Researcher: The target is a MarR family winged helix-turn-helix transcriptional regulator from Burkholderiales: MNDQAGSGHIDLRDQPGHLIRRAHQIAIAVFHHHLGREVTPIQYAVLRILQDSPGIDQVTLARQAALDTSTTADIAARLDAKGWIERQVLARGQRSLRLTPQGAAILAELVPAIRSVQAELLGRLADDEQAELLRLLRKFAGEDAAADE

The starting design is a 63-residue minibinder: MSYREARRLLEAIKAFLERLKRKVREAYRNGEISERTFKERMSILNDAIDDAIEYFIDGQLGF

Structure prediction before any mutation:
Amino acid sequence: MNDQAGSGHIDLRDQPGHLIRRAHQIAIAVFHHHLGREVTPIQYAVLRILQDSPGIDQVTLARQAALDTSTTADIAARLDAKGWIERQVLARGQRSLRLTPQGAAILAELVPAIRSVQAELLGRLADDEQAELLRLLRKFAGEDAAADE
Amino acid sequence: MSYREARRLLEAIKAFLERLKRKVREAYRNGEISERTFKERMSILNDAIDDAIEYFIDGQLGF
Repeated sequence: MNDQAGSGHIDLRDQPGHLIRRAHQIAIAVFHHHLGREVTPIQYAVLRILQDSPGIDQVTLARQAALDTSTTADIAARLDAKGWIERQVLARGQRSLRLTPQGAAILAELVPAIRSVQAELLGRLADDEQAELLRLLRKFAGEDAAADE
Repeated sequence: MSYREARRLLEAIKAFLERLKRKVREAYRNGEISERTFKERMSILNDAIDDAIEYFIDGQLGF
């Protein structure tokens, strides 16, 4: 019924890859608006993972951050240089990662800015839409697959 | 751009920025710049490394 059917392509506005790319651009811009250059989005995510799971190795961190191990090592080296994490060499050369007291303090200081990011990102949506968006995003990413039953 | 091409570019950018950091360290060691200028320039170069890593990650999203 849509007059746009002449090309055979799905309407770009209905293609989730396009929508996700645009949403990601917005999320990055909002993050930098509130946090400036103090921390990058992936640095924040890694710090939060280590806050929740202190002592995990770099392979586990890469898996939880959805990154390859080389990129995870790059980020860990930057956070170590900032003094926000420490690495301990374990048996077989594995590295255990955790926040330093300075890293924990920086994360605590960021809470108001992160709450502003959350509010601005979701502020275009009604409360029930915010809850539904988060539910659907978790389902899309495969985080709620077991809960569907 | 393939993952390997993007990784090679990232490594080249990182190497270039590390080379600039070495020059800034040398200038400070030689008394050519103040401690304040040294810290400012190192901060700018470290920010650029962080940006390069973030751009690499974003380029791997595939959208």

How does it sit?

Modeller: Every structure and outcome here reflects a prediction model's view of the interface, not a laboratory measurement. The binder's second helix makes most of the contacts. Its D47 and D51 form salt bridges with target R37, and its D50 with target R78 and K82. Further along, E54 hydrogen-bonds to target T40, and I57 nestles against target I42, L67 and T71. The first helix reaches target D68 and D74, while the binder's terminal F63 rests on target I20 and R21.

Researcher: With that as the parent sequence, what do D47F, D51L and I57E do?

Modeller: Predicted affinity is far lower. The mutations at 47 and 51 remove the salt bridges to target R37. E57 hydrogen-bonds to target T71, but brings a negative charge into a largely nonpolar patch near target D68. Either change could be costly.

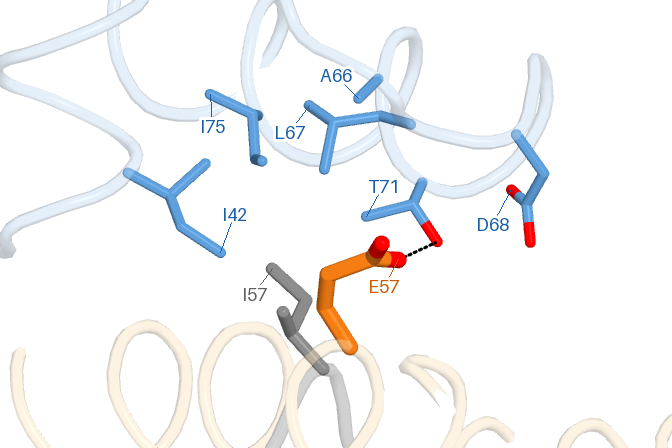
Binder I57E beside target I42, L67, D68 and T71, with the old side chain gray, the new one orange and target residues blue. The close-ups each come from a single predicted structure, whose polar contacts are dashed; some don't hold up in repeat predictions, and the text doesn't count them.

Researcher: What about L10E, N46R and D47R?

Modeller: This candidate scores far below the parent sequence, with no reliable placement. N46 and D47 lie against target R78 and R37 respectively, so arginines there plausibly meet repulsion.

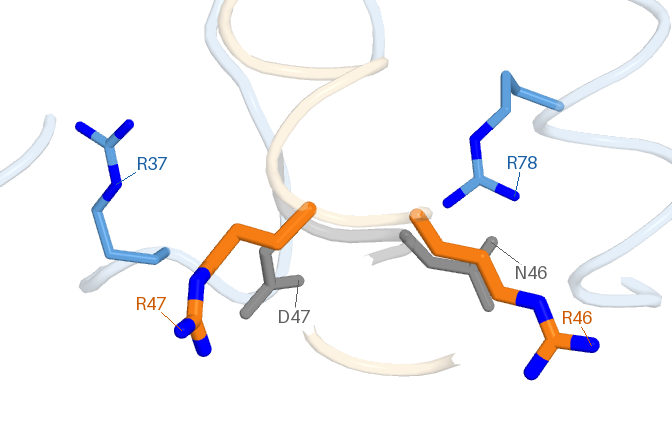
Binder D47R and N46R with target R37 and R78.

Researcher: And L10K, D50F, L61M and F63W?

Modeller: Computed binding goes down sharply, and the pose is uncertain. Phenylalanine cannot reproduce D50's salt bridges or its hydrogen bond to target Q43. That is a likely cost, though the other mutations may contribute.

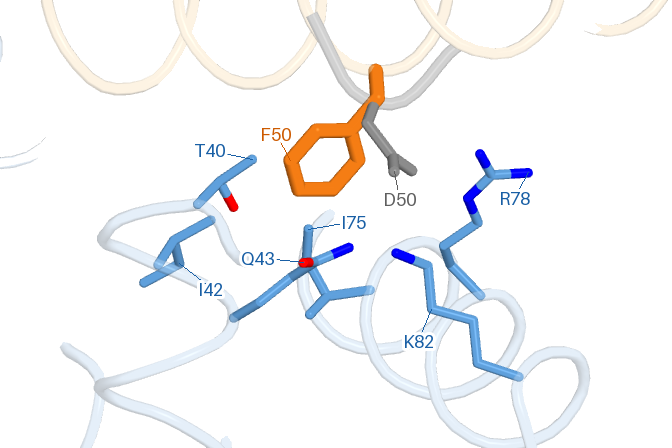
Binder D50F among target T40, Q43, R78 and K82.

Researcher: How does D47H with I57S fare?

Modeller: It is less likely to bind, by the model. H47 trades the salt bridge for hydrogen bonds to target E38 and the backbone of target R37. The small, polar S57 hardly reaches target I42, L67 and T71, suggesting that this patch needs nonpolar bulk.

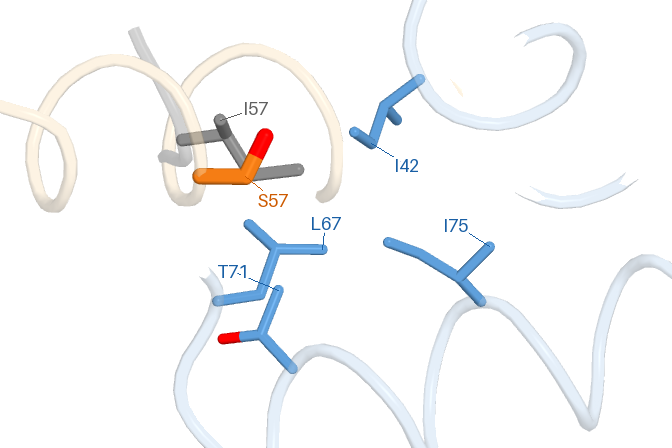
Binder I57S with target I42, L67, T71 and I75.

Researcher: What happens with L10R, E54N, L61Y and F63G?

Modeller: The set is predicted to be strongly deleterious, and no dependable pose emerges. Asparagine may be too short for E54's hydrogen bonds to target T40 and the target I42 backbone, while glycine removes the ring that lies on target I20 and R21.

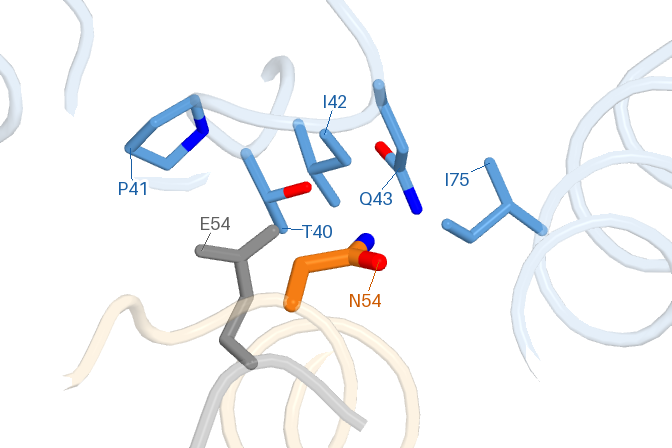
Binder E54N, laid onto the parent sequence's pose, near target T40, P41, I42 and Q43.

Researcher: And I53N, I57V and F63Q?

Modeller: Predicted affinity is much lower, without a clear docking position. Each mutation shrinks a hydrophobic side chain or makes it polar, including I53, which leans on target D74. Lost packing is a reasonable inference.

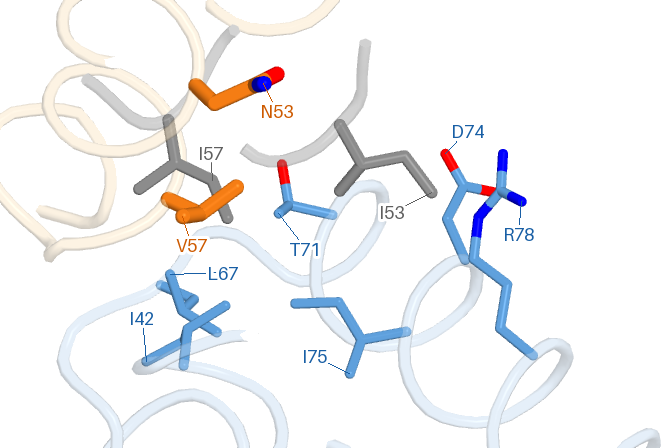
Binder I57V and I53N with target I42, L67, T71 and D74.

Researcher: What about D50W with I57S?

Modeller: It scores far below the parent sequence and cannot be placed with confidence. I57S does less harm alongside D47H, which hints that a bulky, uncharged ring at 50 suits target R78 and K82 poorly.

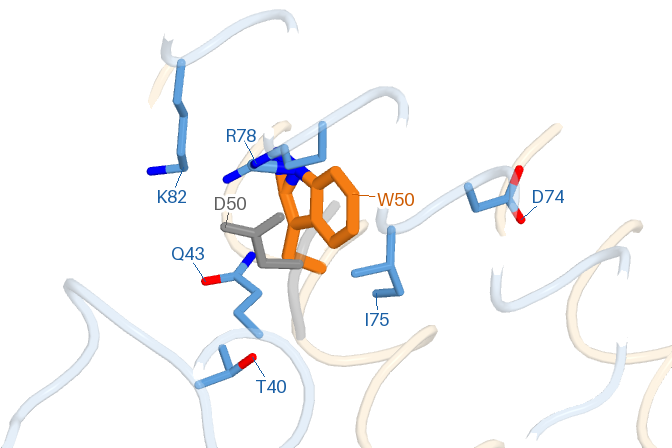
Binder D50W among target T40, Q43, R78 and K82.

Researcher: What do N46Y and L61I give?

Modeller: Computed binding goes down. Y46 still touches target R78, and I61 target H24. Elsewhere, D50 loses its salt bridge to target K82, and packing against target S70 and D74 is reduced, perhaps because the binder shifts.

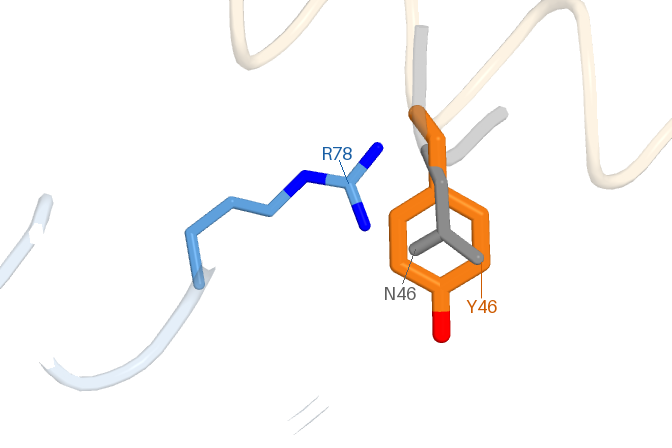
Binder N46Y beside target R78.

Researcher: And E11F with F56L?

Modeller: The candidate is far less likely to bind, by the model, and has no trustworthy pose. The contacts do not explain this: E11 sits near the like-charged target D74, and F56 only grazes target D68 and T71.

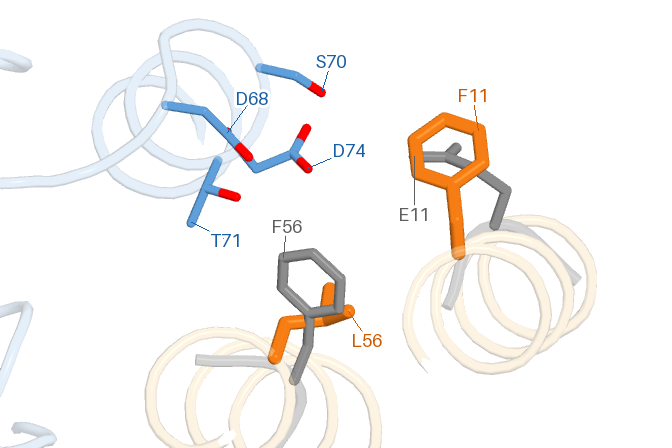
Binder E11F and F56L with target D68, S70, T71 and D74.

Researcher: How about E54Y and F56Y?

Modeller: Predicted affinity is far lower, with the placement unresolved. Tyrosine probably cannot fit where E54's carboxylate hydrogen-bonds to target T40 and the target I42 backbone, but the effect of F56Y cannot be separated.

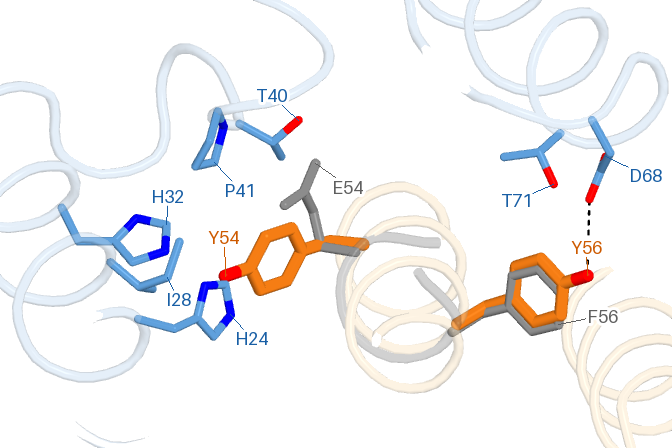
Binder E54Y and F56Y with target H24, T40, P41, D68 and T71.

Researcher: What about R25K, S43R, D47I and F63L?

Modeller: Computed binding goes up, and this becomes the parent sequence. R43 forms a salt bridge with target E38, where serine has no stable contact. I47 gives up the salt bridge to target R37 but still lies against it. L63 settles on target H24, which L61 leaves, and N46 now hydrogen-bonds to target R78. Position 25 stays off the interface. The new charge pair may help, though no mutation is isolated.

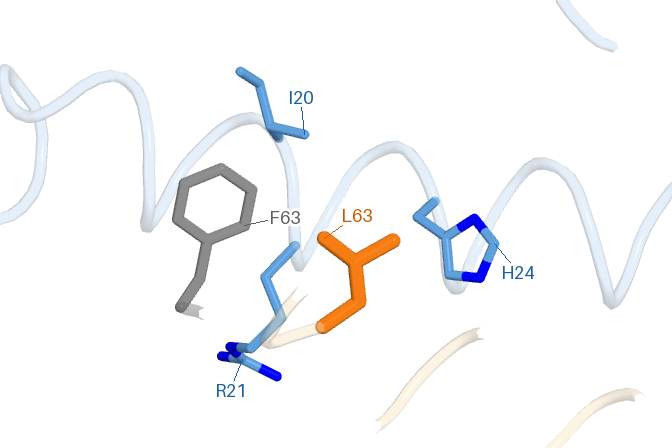
Binder F63L with target I20, R21 and H24, the old binder laid onto the new pose.

Researcher: From there, what do I47F, D51L and L63F do?

Modeller: They are predicted to be deleterious. F47 touches target H32 as well as R37, and F63 moves from target H24 to I20. L51 loses the salt bridge to target R37 and gains no lasting contact, a plausible cause.

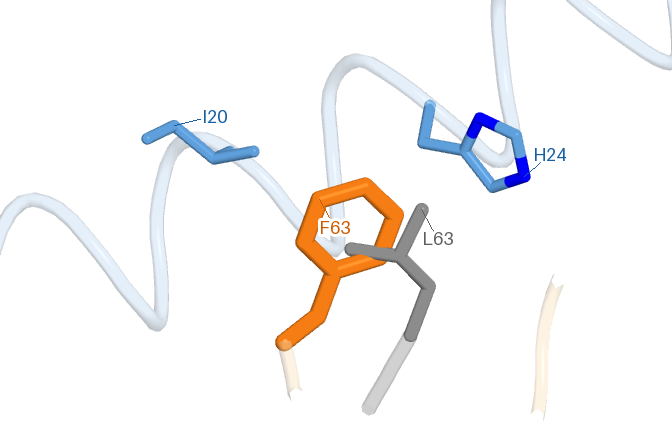
Binder L63F with target I20 and H24, the old binder laid onto the new pose.

Researcher: And K14E with E54D?

Modeller: Predicted affinity is lower. In the first helix, E14 turns a salt bridge with target D74 into a meeting of like charges. D54 still touches target T40 but loses glutamate's hydrogen bonds, suggesting that reach matters here as well as charge.

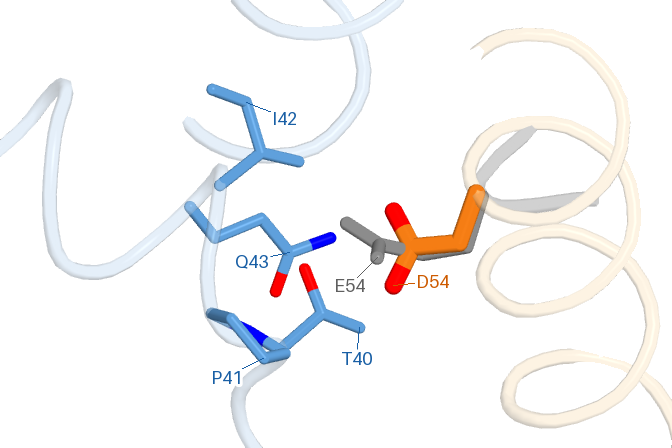
Binder E54D with target T40, P41, I42 and Q43.

Researcher: How do K14M and I49L fare?

Modeller: The pair scores above the parent sequence and is carried forward. M14 rests against target D74 without a salt bridge, and L49 keeps the contact with target R78. I53 gains packing against target I75, and F56 against target T71. R7 loses its salt bridge to target D68, but E11 no longer sits close to target D74. Closer packing and less repulsion may outweigh the lost charge pairs.

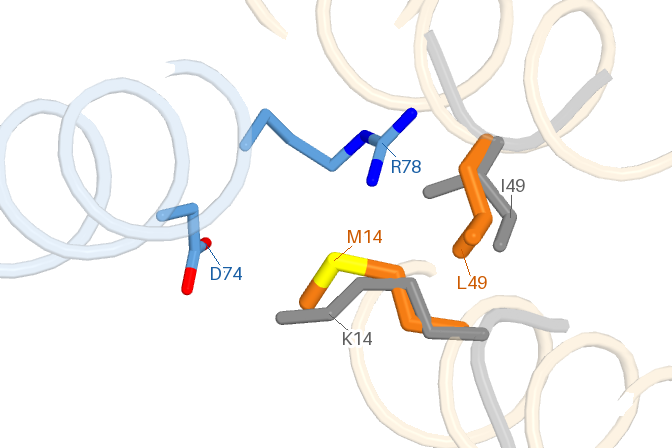
Binder K14M and I49L with target D74 and R78.

Researcher: What about I53V and F56W?

Modeller: Computed binding goes down steeply. The smaller V53 keeps target D74 but loses target I75 and R78. W56 hydrogen-bonds to target T71, while R7 loses its own bond there, and Y3 and M14 lose packing. The larger ring may displace the first helix.

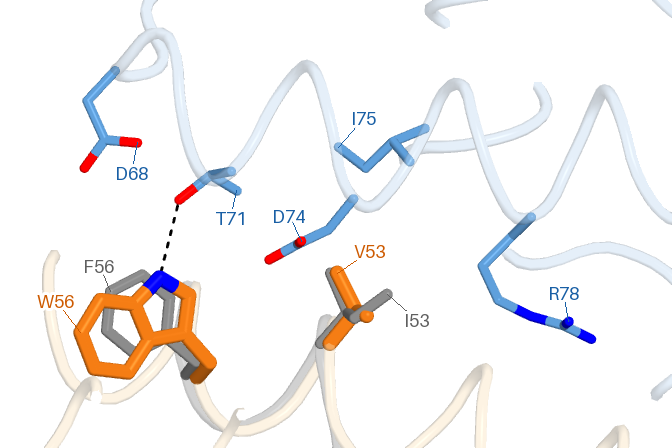
Binder I53V and F56W with target T71, D74, I75 and R78.

Researcher: And R19E, D51E and A52N?

Modeller: They are predicted to be beneficial, and all join the parent sequence. E51 keeps the salt bridge to target R37 with a longer side chain. D50's packing shifts from target T40 to Q43, and I53 leaves target R78. Positions 19 and 52 have no consistent target contact before or after, so the contacts do not clearly explain the gain.

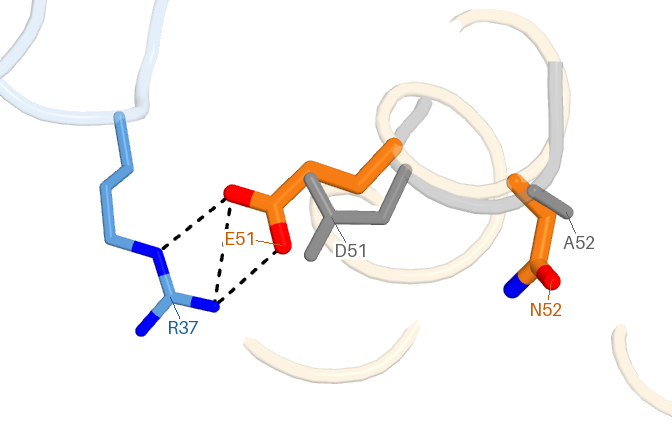
Binder D51E and A52N with target R37.

Researcher: What happens with E51Q, D58Y and L63D?

Modeller: This candidate is less likely to bind, by the model. The neutral Q51 loses the salt bridge to target R37. Y58 lies against target H24 and I28 but lacks aspartate's hydrogen bond to that histidine. D63 lets go of target R21 and H24, which leucine covers in the parent sequence. Any of these losses could matter.

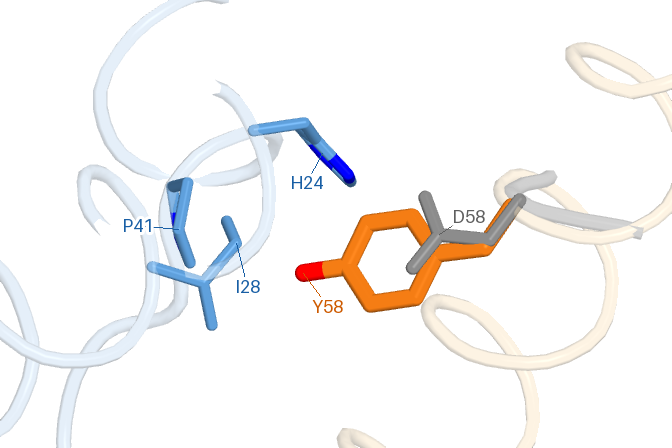
Binder D58Y with target H24, I28 and P41.

Researcher: How about R7L and L49D?

Modeller: Predicted affinity is much lower, with no convincing pose. Leucine cannot supply R7's hydrogen bond to target T71 or its salt bridge to target D74. Aspartate might seem to suit target R78, but L49's contribution appears to be nonpolar packing.

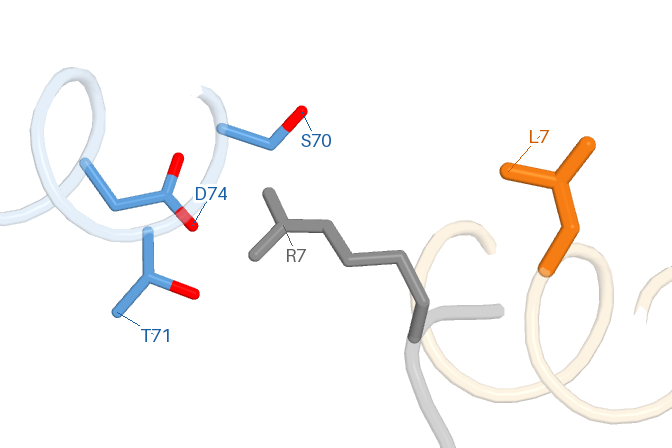
Binder R7L, laid onto the parent sequence's pose, near target S70, T71 and D74.

Researcher: And K21Q, N46K and L63Y?

Modeller: The candidate scores far below the parent sequence. Q21 removes a positive charge near target R78, but K46 introduces another and loses asparagine's hydrogen bonds to that arginine, a likely cost. Y63 lies on target I20 and R21, leaving target H24.

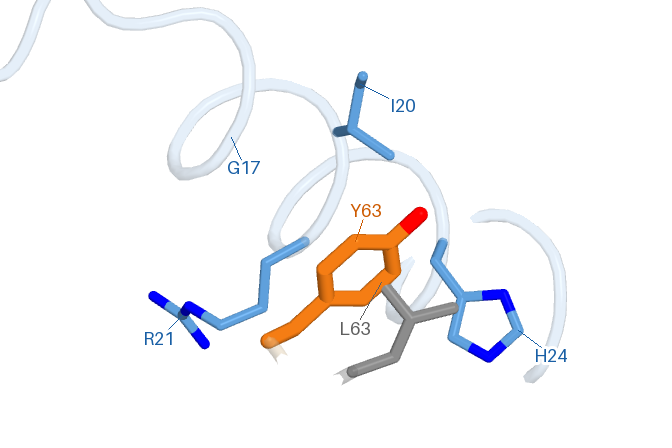
Binder L63Y with target G17, I20, R21 and H24.

Researcher: Which design is best overall?

Modeller: The one carrying K14M, R19E, R25K, S43R, D47I, I49L, D51E, A52N and F63L. Its predicted affinity is far higher than the starting design's, and its interface is confidently modelled. Its sequence is: MSYREARRLLEAIMAFLEELKRKVKEAYRNGEISERTFKERMRILNIALDENIEYFIDGQLGL

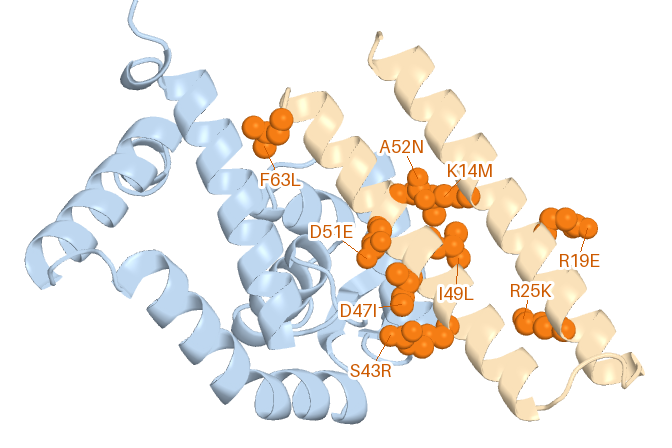
The whole final complex, target pale blue and binder pale orange, with side chains that differ from the start as orange spheres.

Researcher: What does this target want from a binder?

Modeller: The mutations come in groups, so preferences at single positions are inferences. The predictions favor a second helix with well-placed acids: D50 for target Q43, R78 and K82, an acid at 51 for target R37, a full-length glutamate at 54 for target T40 and the target I42 backbone, and D58 for target H24. Alongside them, they favor R43 facing target E38, a neutral, hydrogen-bonding N46 at target R78, and R7 reaching from the first helix to target T71 and D74.

They also favor closely sized hydrophobic residues: I57 against target I42 and L67, I53 against target I75, F56 against target T71, L49 along target R78, and L63 by target R21 and H24. The salt bridges at binder positions 14 and 47 appear replaceable by methionine and isoleucine. The predictions argue against aromatic rings at 50 or 54, an uncharged residue at 51, smaller or polar residues at 53 and 57, positive charge at 46, and negative charge at 14 or 57.